# Nanobody against an archaeal HEPN domain-containing protein: interface notes

The target is a HEPN domain-containing protein from Archaea, possibly one domain of a longer chain. The binder is a nanobody. Structures and outcomes alike are computed, not measured: the effect of each sequence change is inferred from how convincing the modelled interface looks. Whether any of these designs really binds is unknown.

Target sequence: MRDVSEYLVFVERARRAEKAFKILWKNGLYEDALSRGYYAIIHLCFAILIKNDLTIPKTHAGLIAKLWQCRKDLKLDEKTIKSISRIQSLRESSDYGVVPTITEDDLKVVEEVIRNLKEVLGC

Starting nanobody sequence: EVQLVESGGGLVQAGESLRLSCAASGSTSSILAMGWYRQPPGKQREGVAAITISDLKGYAESVKGRFAISKANAKNTVYLQMNSLRPEDTAVYYCKVLTNYGNYWGQGTQVTVSS

Backbone model:
């Protein structure tokens, strides 16, 4: 791994975001929890790419495309990648002031993706 | 806006130890992580070890158990303790500082391990 310091910063950012996600969820702040959970997911994805000496895409569409392209080498299942795309769409709708109701089930999906990505990363 | 000064390189025999130091100055409040990279002769630069401001540490697989990274927060200084050195550890060692505003590199210090 050529980019050790970047790898560690992404892991640290993801860990802090996951902590915030859990606190916000427990306190009923579902929209904010989704936002922090998505931030954790993105940084875990960046850490996985850096660990495999791959470049970080500059866009969310580029990230999703790269995860699909490298899925087998990264040992990511298709369900996880589809879930990341869904979570991104939910976050984008919320950011535009359109208020989709963020549900408990949405946050459970975020939690499952975080767990799967951590298993792939080995942490 | 961050200046880095490396020290502690040199010529040693296989099995011996060296300690590298890197002192940061300037806009140090923005530092997220400090680390060590190395460039072996004729090869690409590779990561060796890094430490974050919250003391999360990481190592390259080739150096785990032999090298230890630490920091002295009051001095904005990171250290690399290199034990059980091998000829393949021969490289120019660079300090790197990652900040919110960019990355900064030291001048490099030569480490040569003879068999």
């Amino acid at each position: 791994m050529r980019d050790v310091s970047e790898y560690l910063v992404f892991v640290e950012r993801a860990r802090r975001a996951e902590k915030a996600f859990k606190i916000l969820w427990k306190n009923g702040l579902y929209e904010d929890a989704l936002s922090r959970g998505y931030y954790a997911i993105i940084h875990l994805c960046f850490a996985i790419l850096i660990k495999n000496d791959l470049t970080i895409p500059k866009t969310h569409a580029g990230l999703i495309a790269k995860l699909w392209q490298c899925r087998k080498d990264l040992k990511l299942d298709e369900k996880t990648i589809k879930s990341i795309s869904r979570i991104q769409s939910l976050r984008e709708s919320s950011d535009y002031g359109v208020v989709p109701t963020i549900t408990e089930d949405d946050l459970k999906v975020v939690e499952e993706v975080i767990r799967n990505l951590k298993e792939v990363l080995g942490c | 806006e961050v200046q880095l000064v490396e020290s502690g390189g040199g010529l040693v025999q296989a099995g011996e130890s060296l300690r590298l130091s890197c002192a940061a100055s300037g806009s140090t409040s923005s530092i997220l992580a400090m680390g060590w990279y190395r460039q072996p002769p004729g090869k690409q630069r590779e990561g060796v070890a890094a430490i974050t401001i919250s003391d999360l540490k990481g190592y390259a697989e080739s150096v785990k158990g032999r090298f230890a990274i630490s920091k002295a927060n009051a001095k904005n200084t990171v250290y690399l303790q290199m034990n059980s050195l091998r000829p393949e550890d021969t490289a120019v060692y660079y300090c790197k500082v990652l900040t919110n505003y960019g990355n900064y590199w030291g001048q490099g210090t030569q480490v040569t391990v003879s068999s």

Residues are numbered sequentially along each chain, not by an antibody scheme.

The starting design is modelled against the beginning of the target chain, mostly along one helix. This surface mixes greasy residues (Val4, Leu8, Val9, Val11) with charged ones (Glu6, Glu12, Arg13, Arg15, Arg16). In the binder, CDR1 Leu32 rests on target Val9. CDR2 supplies Ala50 against Val4 and Ser5, Thr52 against Leu8 and Glu12, Ser54 hydrogen-bonded to Glu12, and Leu56 over Leu8 and Val11. CDR3 adds Lys96, in a salt bridge with Glu6, and Leu98, against Ser5, Glu6 and Val9. Framework Tyr37 hydrogen-bonds to Val4 and Ser5.

Each variant below is compared with the working design, meaning the best one so far.

## Ile53→Thr and Leu56→Asp

Both mutations are in CDR2. Ile53 has no steady target contact, while Leu56 covers target Leu8 and Val11.

With Ile53→Thr and Leu56→Asp applied, binding to the target is presumably enhanced, by a large margin. Thr53 now hydrogen-bonds to target Glu12 and Arg16, and Asp56 forms a salt bridge with Arg15, though it also sits near the like-charged Glu12. Polar side chains probably suit this charged stretch better than greasy ones, but the two contributions cannot be separated. Both mutations enter the working design.

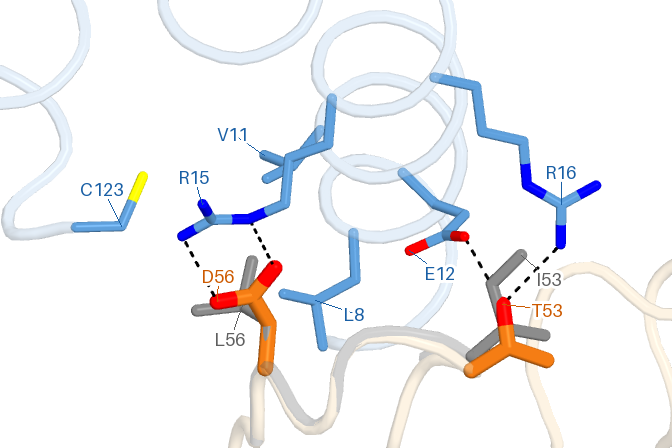
Ile53→Thr and Leu56→Asp near target Leu8, Val11, Glu12, Arg15 and Arg16, with old side chains in gray, new ones in orange and target residues in blue. Here and below, any dashes link polar atoms that lie close in one sampled model; the text goes by what most predictions agree on, which may be fewer bonds.

## Thr53→Ile and Asp56→Val

This variant makes both CDR2 positions greasy. It removes the Thr53 hydrogen bonds to target Glu12 and Arg16 and the Asp56 salt bridge with Arg15.

Thr53→Ile with Asp56→Val, compared with the working design, is predicted to reduce affinity for the target severely. The model no longer places the binder reliably, so no new contacts can be read. A likely reason is that neither hydrocarbon side chain can replace the lost polar contacts. The working design is unchanged.

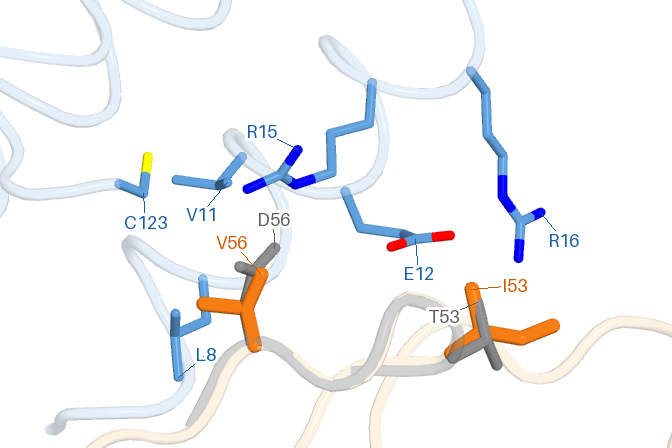
Thr53→Ile and Asp56→Val laid onto the earlier pose, near target Glu12, Arg15 and Arg16.

## Tyr59→Ser and Leu98→Thr

Tyr59, at the end of CDR2, makes only slight contact with target Val4. Leu98, in CDR3, lies against Ser5 and Val9.

Computed for Tyr59→Ser and Leu98→Thr: essentially unaltered binding to the target. Ser59 still grazes Val4, and Thr98 keeps Val9 but loses Ser5. Thr retains a methyl group, which may be enough for Val9. With no gain, the working design keeps Tyr59 and Leu98.

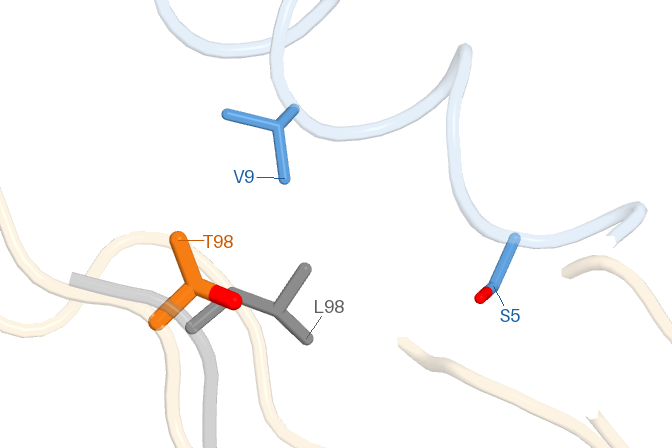
Leu98→Thr beside target Ser5 and Val9.

## Ile31→Gln and Asn100→Tyr

Ile31, in CDR1, hydrogen-bonds to target Arg16 through its backbone. Asn100, in CDR3, lightly touches Arg13.

If Ile31→Gln and Asn100→Tyr were made, binding of this binder to the target would probably be badly compromised. The modelled placement is unreliable, leaving no new contacts to interpret. The old contacts do not explain so large a drop, since a backbone bond does not directly depend on the side chain. Neither mutation is kept.

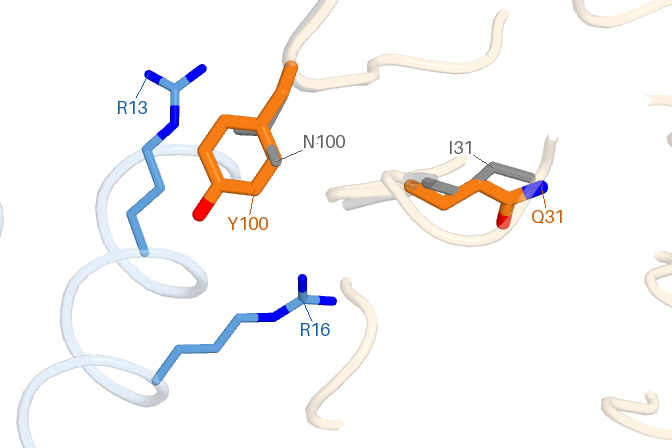
Ile31→Gln and Asn100→Tyr laid onto the earlier pose, near target Arg13 and Arg16.

## Ile31→Glu and Ser54→Leu

Here Ile31, with its backbone bond to target Arg16, changes together with CDR2 Ser54, which hydrogen-bonds to Glu12 through both backbone and side chain.

Ile31→Glu with Ser54→Leu renders the binder, by prediction, far less potent at binding the target. Again no dependable pose emerges. Leu54 cannot supply a side-chain hydrogen bond to Glu12, which may contribute, but the share of each mutation is unknown. The working design stays as it is.

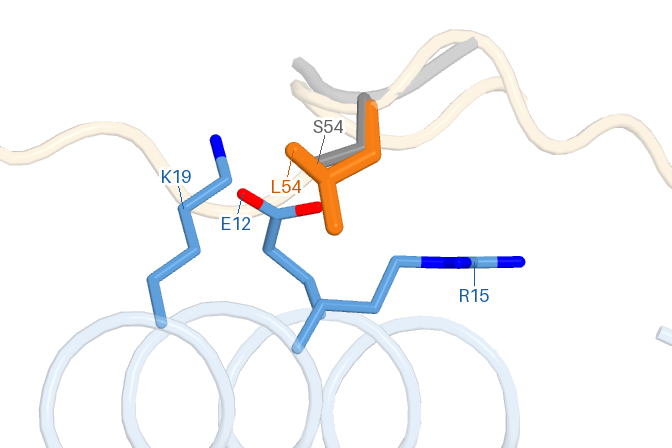
Ile31→Glu and Ser54→Leu laid onto the earlier pose, near target Glu12, Arg15 and Lys19.

## Thr52→Glu and Lys57→Val

Thr52, in CDR2, rests on target Leu8 and Glu12 and hydrogen-bonds to Glu12. Nearby Lys57 only grazes Leu8.

In comparison to the working design, the variant carrying Thr52→Glu and Lys57→Val shows a large predicted loss of affinity for the target. The binder settles in a different pose, where Glu52 pairs with Arg13 and reaches Ser5 and Val9, while Val57 lightly touches Val9 and Glu12. Repulsion between a new Glu and target Glu12 plausibly disfavors the original arrangement. Thr52 and Lys57 remain.

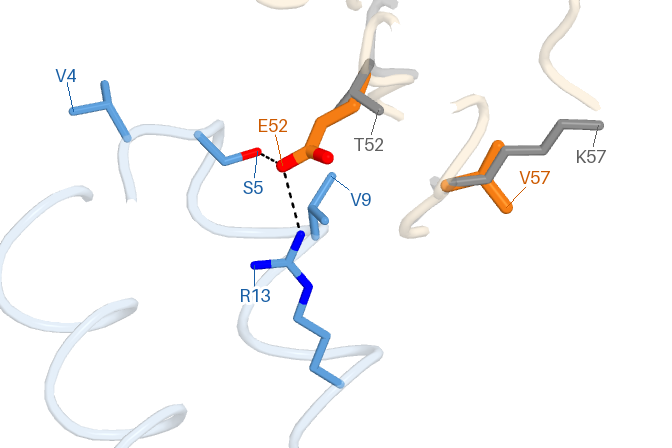
Thr52→Glu and Lys57→Val in the new pose, with the old binder laid over it, near target Val4, Ser5, Val9 and Arg13.

## Ala33→Val and Asp55→Gly

Ala33, in CDR1, makes slight contact with target Val9. Asp55, in CDR2, has no steady contact.

With Ala33→Val and Asp55→Gly applied, binding to the target is presumably enhanced. Val33 now rests on Ser5, Leu8 and Val9, Gly55 still touches nothing steadily, and Asp56 also gains contact with Val11. The larger greasy side chain at 33 probably fills space over the greasy part of the helix, though any effect of Gly55 is not isolated. Both mutations join the working design.

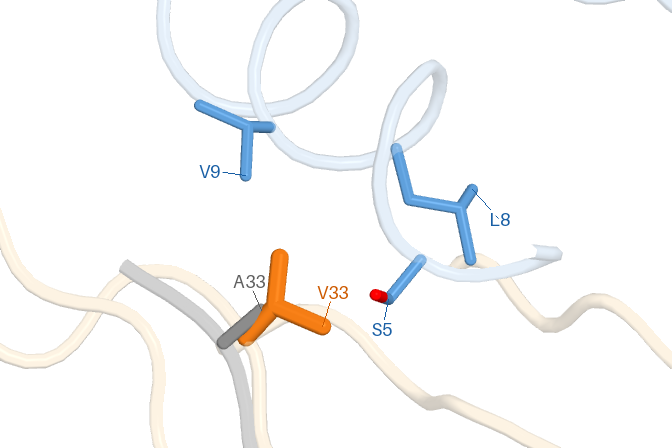
Ala33→Val beside target Ser5, Leu8 and Val9.

## Gly58→Asp and Tyr59→Phe

Gly58, in CDR2, lightly touches target Val4, Tyr7 and Leu8, and neighboring Tyr59 grazes Val4.

Gly58→Asp with Tyr59→Phe, compared with the working design, is predicted to enhance affinity for the target. Asp58 hydrogen-bonds to Tyr7 and rests against it, while Phe59 makes slight contact with Arg2 and Val4. Ala50 gains contact with Val4, but binder Lys64 comes near the like-charged Arg2. The new polar contact with Tyr7 is a likely help, without proof that it acts alone. Both mutations are carried forward.

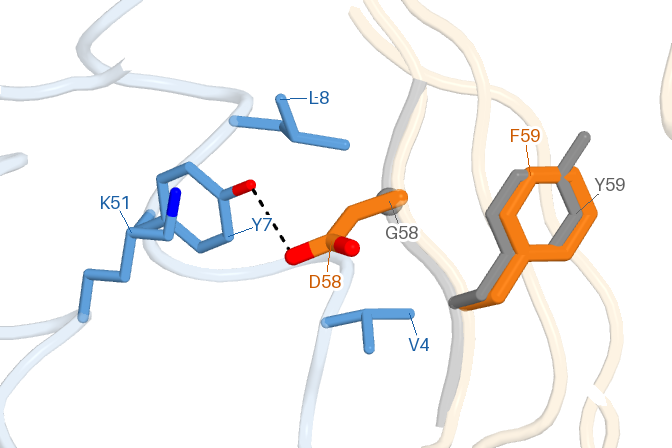
Gly58→Asp and Tyr59→Phe near target Val4, Tyr7, Leu8 and Lys51.

## Leu32→Ile and Ser54→Gln

In the working design, CDR1 Leu32 lies against target Glu12 and Arg13, and Ser54 hydrogen-bonds to Glu12 through backbone and side chain.

Computed for Leu32→Ile and Ser54→Gln: much weaker binding to the target. The pose is too uncertain to show what the new residues do. Both changes look mild, one greasy for greasy and one polar for polar, so the contacts do not explain the size of the loss. A tight fit is one possibility. Leu32 and Ser54 stay.

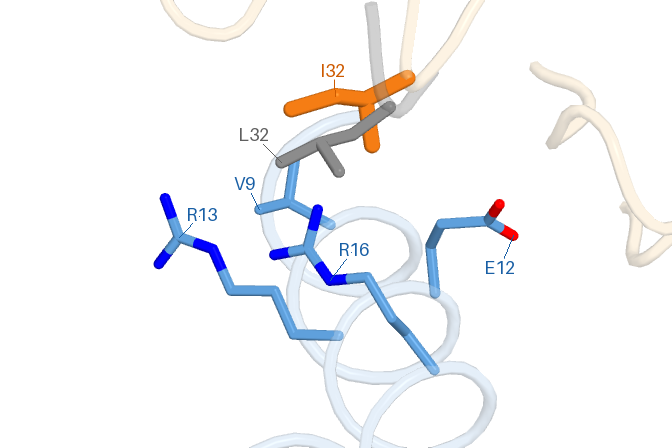
Leu32→Ile near target Val9, Glu12, Arg13 and Arg16.

## Leu32→His and Asp56→Val

Leu32 covers target Glu12 and Arg13. Asp56 contacts Val11 and Arg15 and holds its salt bridge with Arg15, close to Glu12.

If Leu32→His and Asp56→Val were made, binding of this binder to the target would probably be severely compromised. No reliable placement remains from which to read new contacts. Loss of the negative charge facing Arg15 is a plausible factor, but His32 may matter as much. The working design is unchanged.

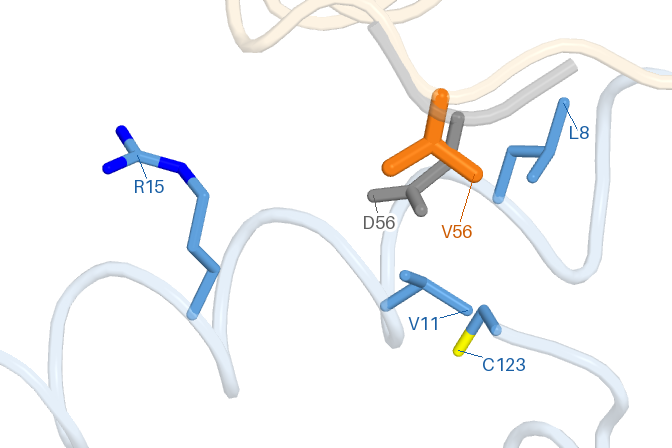
Asp56→Val near target Leu8, Val11, Arg15 and Cys123.

## Val33→Ala and Asp56→Leu

This variant returns two positions to their starting residues. Val33 rests on target Ser5, Leu8 and Val9, and Asp56 pairs with Arg15.

Val33→Ala with Asp56→Leu renders the binder, by prediction, far less potent at binding the target. Ala33 only grazes Ser5 and Val9. Leu56 covers Leu8, Val11 and Arg15 but cannot form a salt bridge. Leu32 shifts from Glu12 and Arg13 to Val9, and the Ile31 backbone bond to Arg16 disappears. The extra greasy contact at 56 apparently does not repay the lost charge pairing and smaller residue 33. Val33 and Asp56 are retained.

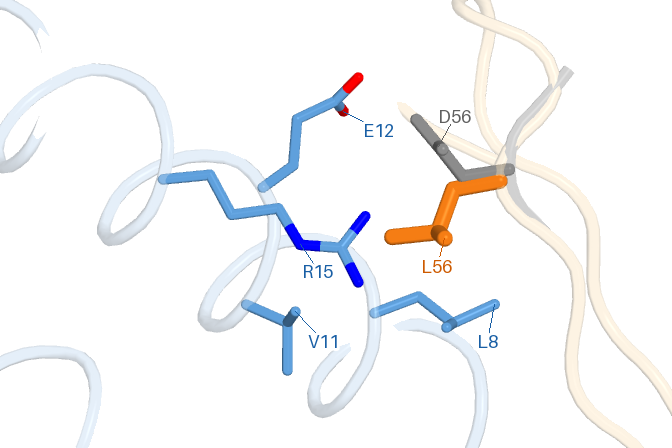
Asp56→Leu in the new pose, with the old binder laid over it, near target Leu8, Val11, Glu12 and Arg15.

## Asp56→Val and Phe59→Tyr

Asp56 has its salt bridge with target Arg15, and Phe59 makes slight contact with Arg2 and Val4.

In comparison to the working design, the variant carrying Asp56→Val and Phe59→Tyr shows a predicted loss of affinity for the target. Val56 touches Val11, Arg15 and Cys123, while Tyr59 grazes Val4. Lys96 gains a salt bridge with Asp3, and Lys64 no longer crowds Arg2. These changes apparently do not compensate for the missing charge at 56. Asp56 and Phe59 stay.

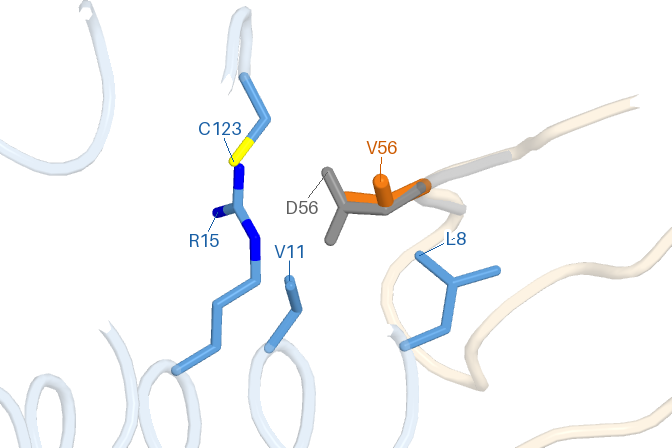
Asp56→Val beside target Leu8, Val11, Arg15 and Cys123.

## Leu32→Thr and Ser54→Asn

Leu32 rests on target Glu12 and Arg13, and Ser54 is bonded to Glu12.

With Leu32→Thr and Ser54→Asn applied, binding to the target is presumably much reduced. The model gives no dependable interface. Thr32 is smaller and more polar than Leu, which may weaken its cover over the helix, but the effect of Asn54 is not separated. Neither mutation is adopted.

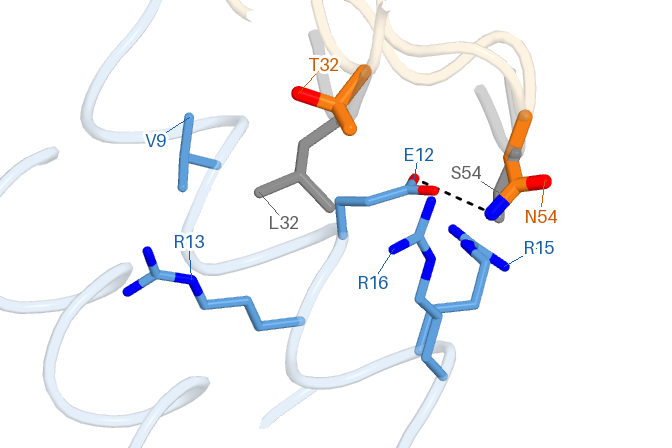
Leu32→Thr and Ser54→Asn near target Val9, Glu12, Arg13, Arg15 and Arg16.

## Thr52→Ser and Asp58→Trp

Thr52 rests on target Leu8 and Glu12 and hydrogen-bonds to Glu12. Asp58 hydrogen-bonds to Tyr7.

Thr52→Ser with Asp58→Trp, compared with the working design, is predicted to reduce affinity for the target. Ser52 keeps only slight contact with Leu8 and Glu12. Trp58 lies against Ser5 and Tyr7 without the hydrogen bond, while Val33 and Ala50 lose contacts with Ser5. The bulk of Trp may disturb its neighbors. Thr52 and Asp58 remain.

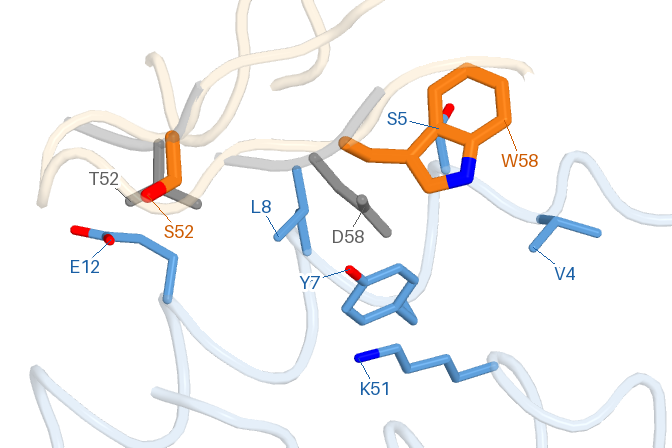
Thr52→Ser and Asp58→Trp near target Val4, Ser5, Tyr7, Leu8, Glu12 and Lys51.

## Ile51→Met and Thr52→Val

Ile51 barely reaches target Leu8. Its neighbor Thr52 contacts Leu8 and hydrogen-bonds to Glu12.

Computed for Ile51→Met and Thr52→Val: much weaker binding to the target. No trustworthy contacts can be assigned. Val52 is close to Thr in size but lacks the hydroxyl, so losing the bond to Glu12 is a reasonable partial explanation. The working design keeps both original residues.

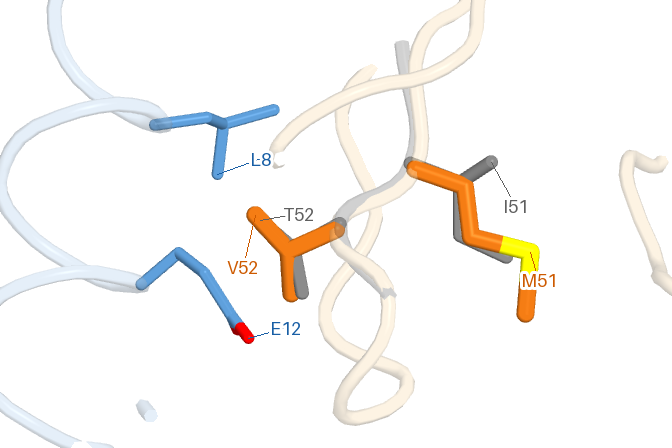
Ile51→Met and Thr52→Val near target Leu8 and Glu12.

## Asp56→Asn and Asp58→Pro

Asp56 forms the salt bridge with target Arg15, and Asp58 hydrogen-bonds to Tyr7.

If Asp56→Asn and Asp58→Pro were made, binding of this binder to the target would probably be strongly compromised. The pose is unreliable. Asn56 is polar but uncharged, and the Pro58 side chain cannot hydrogen-bond, so both favorable contacts are likely weakened. Both Asp residues stay.

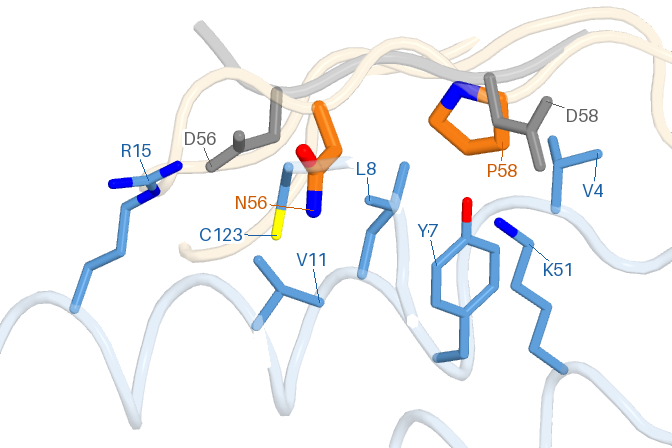
Asp56→Asn and Asp58→Pro laid onto the earlier pose, near target Val4, Tyr7, Leu8, Val11, Arg15, Lys51 and Cys123.

## Asp56→Trp and Asn100→Lys

Asp56 pairs with target Arg15, and CDR3 Asn100 now hydrogen-bonds to Arg13.

Asp56→Trp with Asn100→Lys renders the binder, by prediction, far less potent at binding the target. Trp56 covers Val11, Leu121 and Cys123, but Lys100 sits near the like-charged Arg16, and Leu32 loses Arg13. Giving up a negative charge and adding a positive one probably suits this Arg-rich surface poorly. Neither mutation is kept.

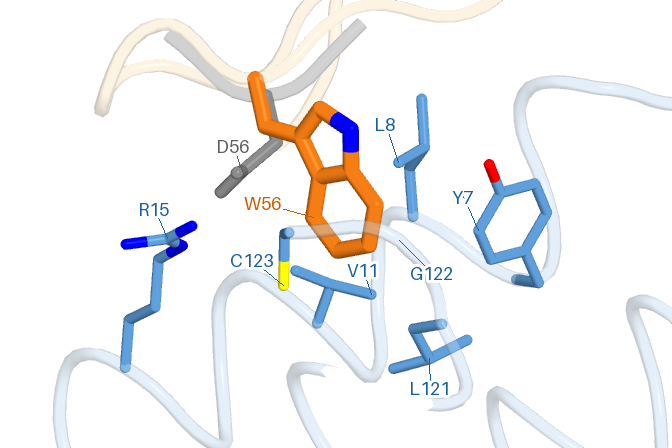
Asp56→Trp near target Tyr7, Leu8, Val11, Arg15, Leu121 and Cys123.

## The final design

The best design overall carries Ala33→Val, Ile53→Thr, Asp55→Gly, Leu56→Asp, Gly58→Asp and Tyr59→Phe. Its predicted affinity is far better than that of the start, and its modelled interface is confident.

Final nanobody sequence: EVQLVESGGGLVQAGESLRLSCAASGSTSSILVMGWYRQPPGKQREGVAAITTSGDKDFAESVKGRFAISKANAKNTVYLQMNSLRPEDTAVYYCKVLTNYGNYWGQGTQVTVSS

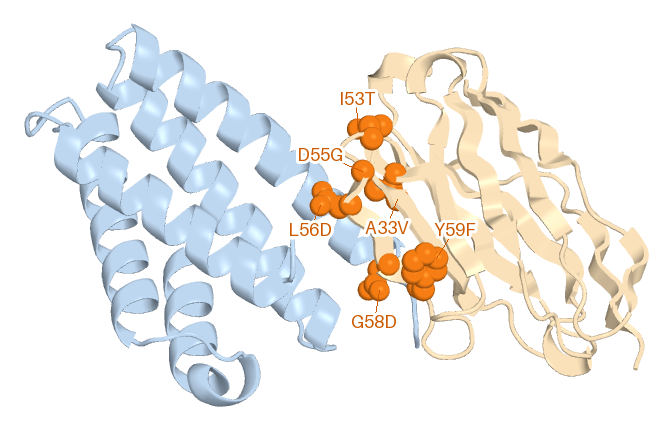
The whole final complex, with the target in pale blue, the binder in pale orange and the side chains that differ from the start as orange spheres.

## What this target wants from a binder

The predictions favor a CDR2 that answers the target's charges. Position 56 wants a negative side chain facing Arg15: Val, Leu, Asn and Trp all accompany losses, though always beside a second mutation. Position 52 favors Thr, small enough to rest on Leu8 and able to hydrogen-bond to Glu12; Ser, Val and Glu all appear in weaker variants. Thr53 offers polar contacts with Glu12 and Arg16, and Ser54 bonds to Glu12, with Leu, Gln and Asn each part of a losing pair. Asp58 suits Tyr7 better than Trp or Pro appears to.

CDR1 supplies the greasy contacts. Val33 covers Ser5, Leu8 and Val9, and Leu32 seems hard to replace, although its partners' mutations blur that lesson. Ile31 also looks sensitive, for reasons its contacts do not show.

Other positions look more forgiving. Leu98 and residue 59 tolerate a joint change to Thr and Ser in an earlier working design, and Asn100 can bond to Arg13, though its replacements are tested only in pairs.

What to avoid, on these predictions, is greasy bulk in place of Asp56, a negative charge at 52 beside Glu12, and probably a positive charge at 100 near Arg16. Extra contact area alone is a poor guide here: Trp56 and Leu56 both touch plenty of the target, yet their variants are predicted to bind far more weakly.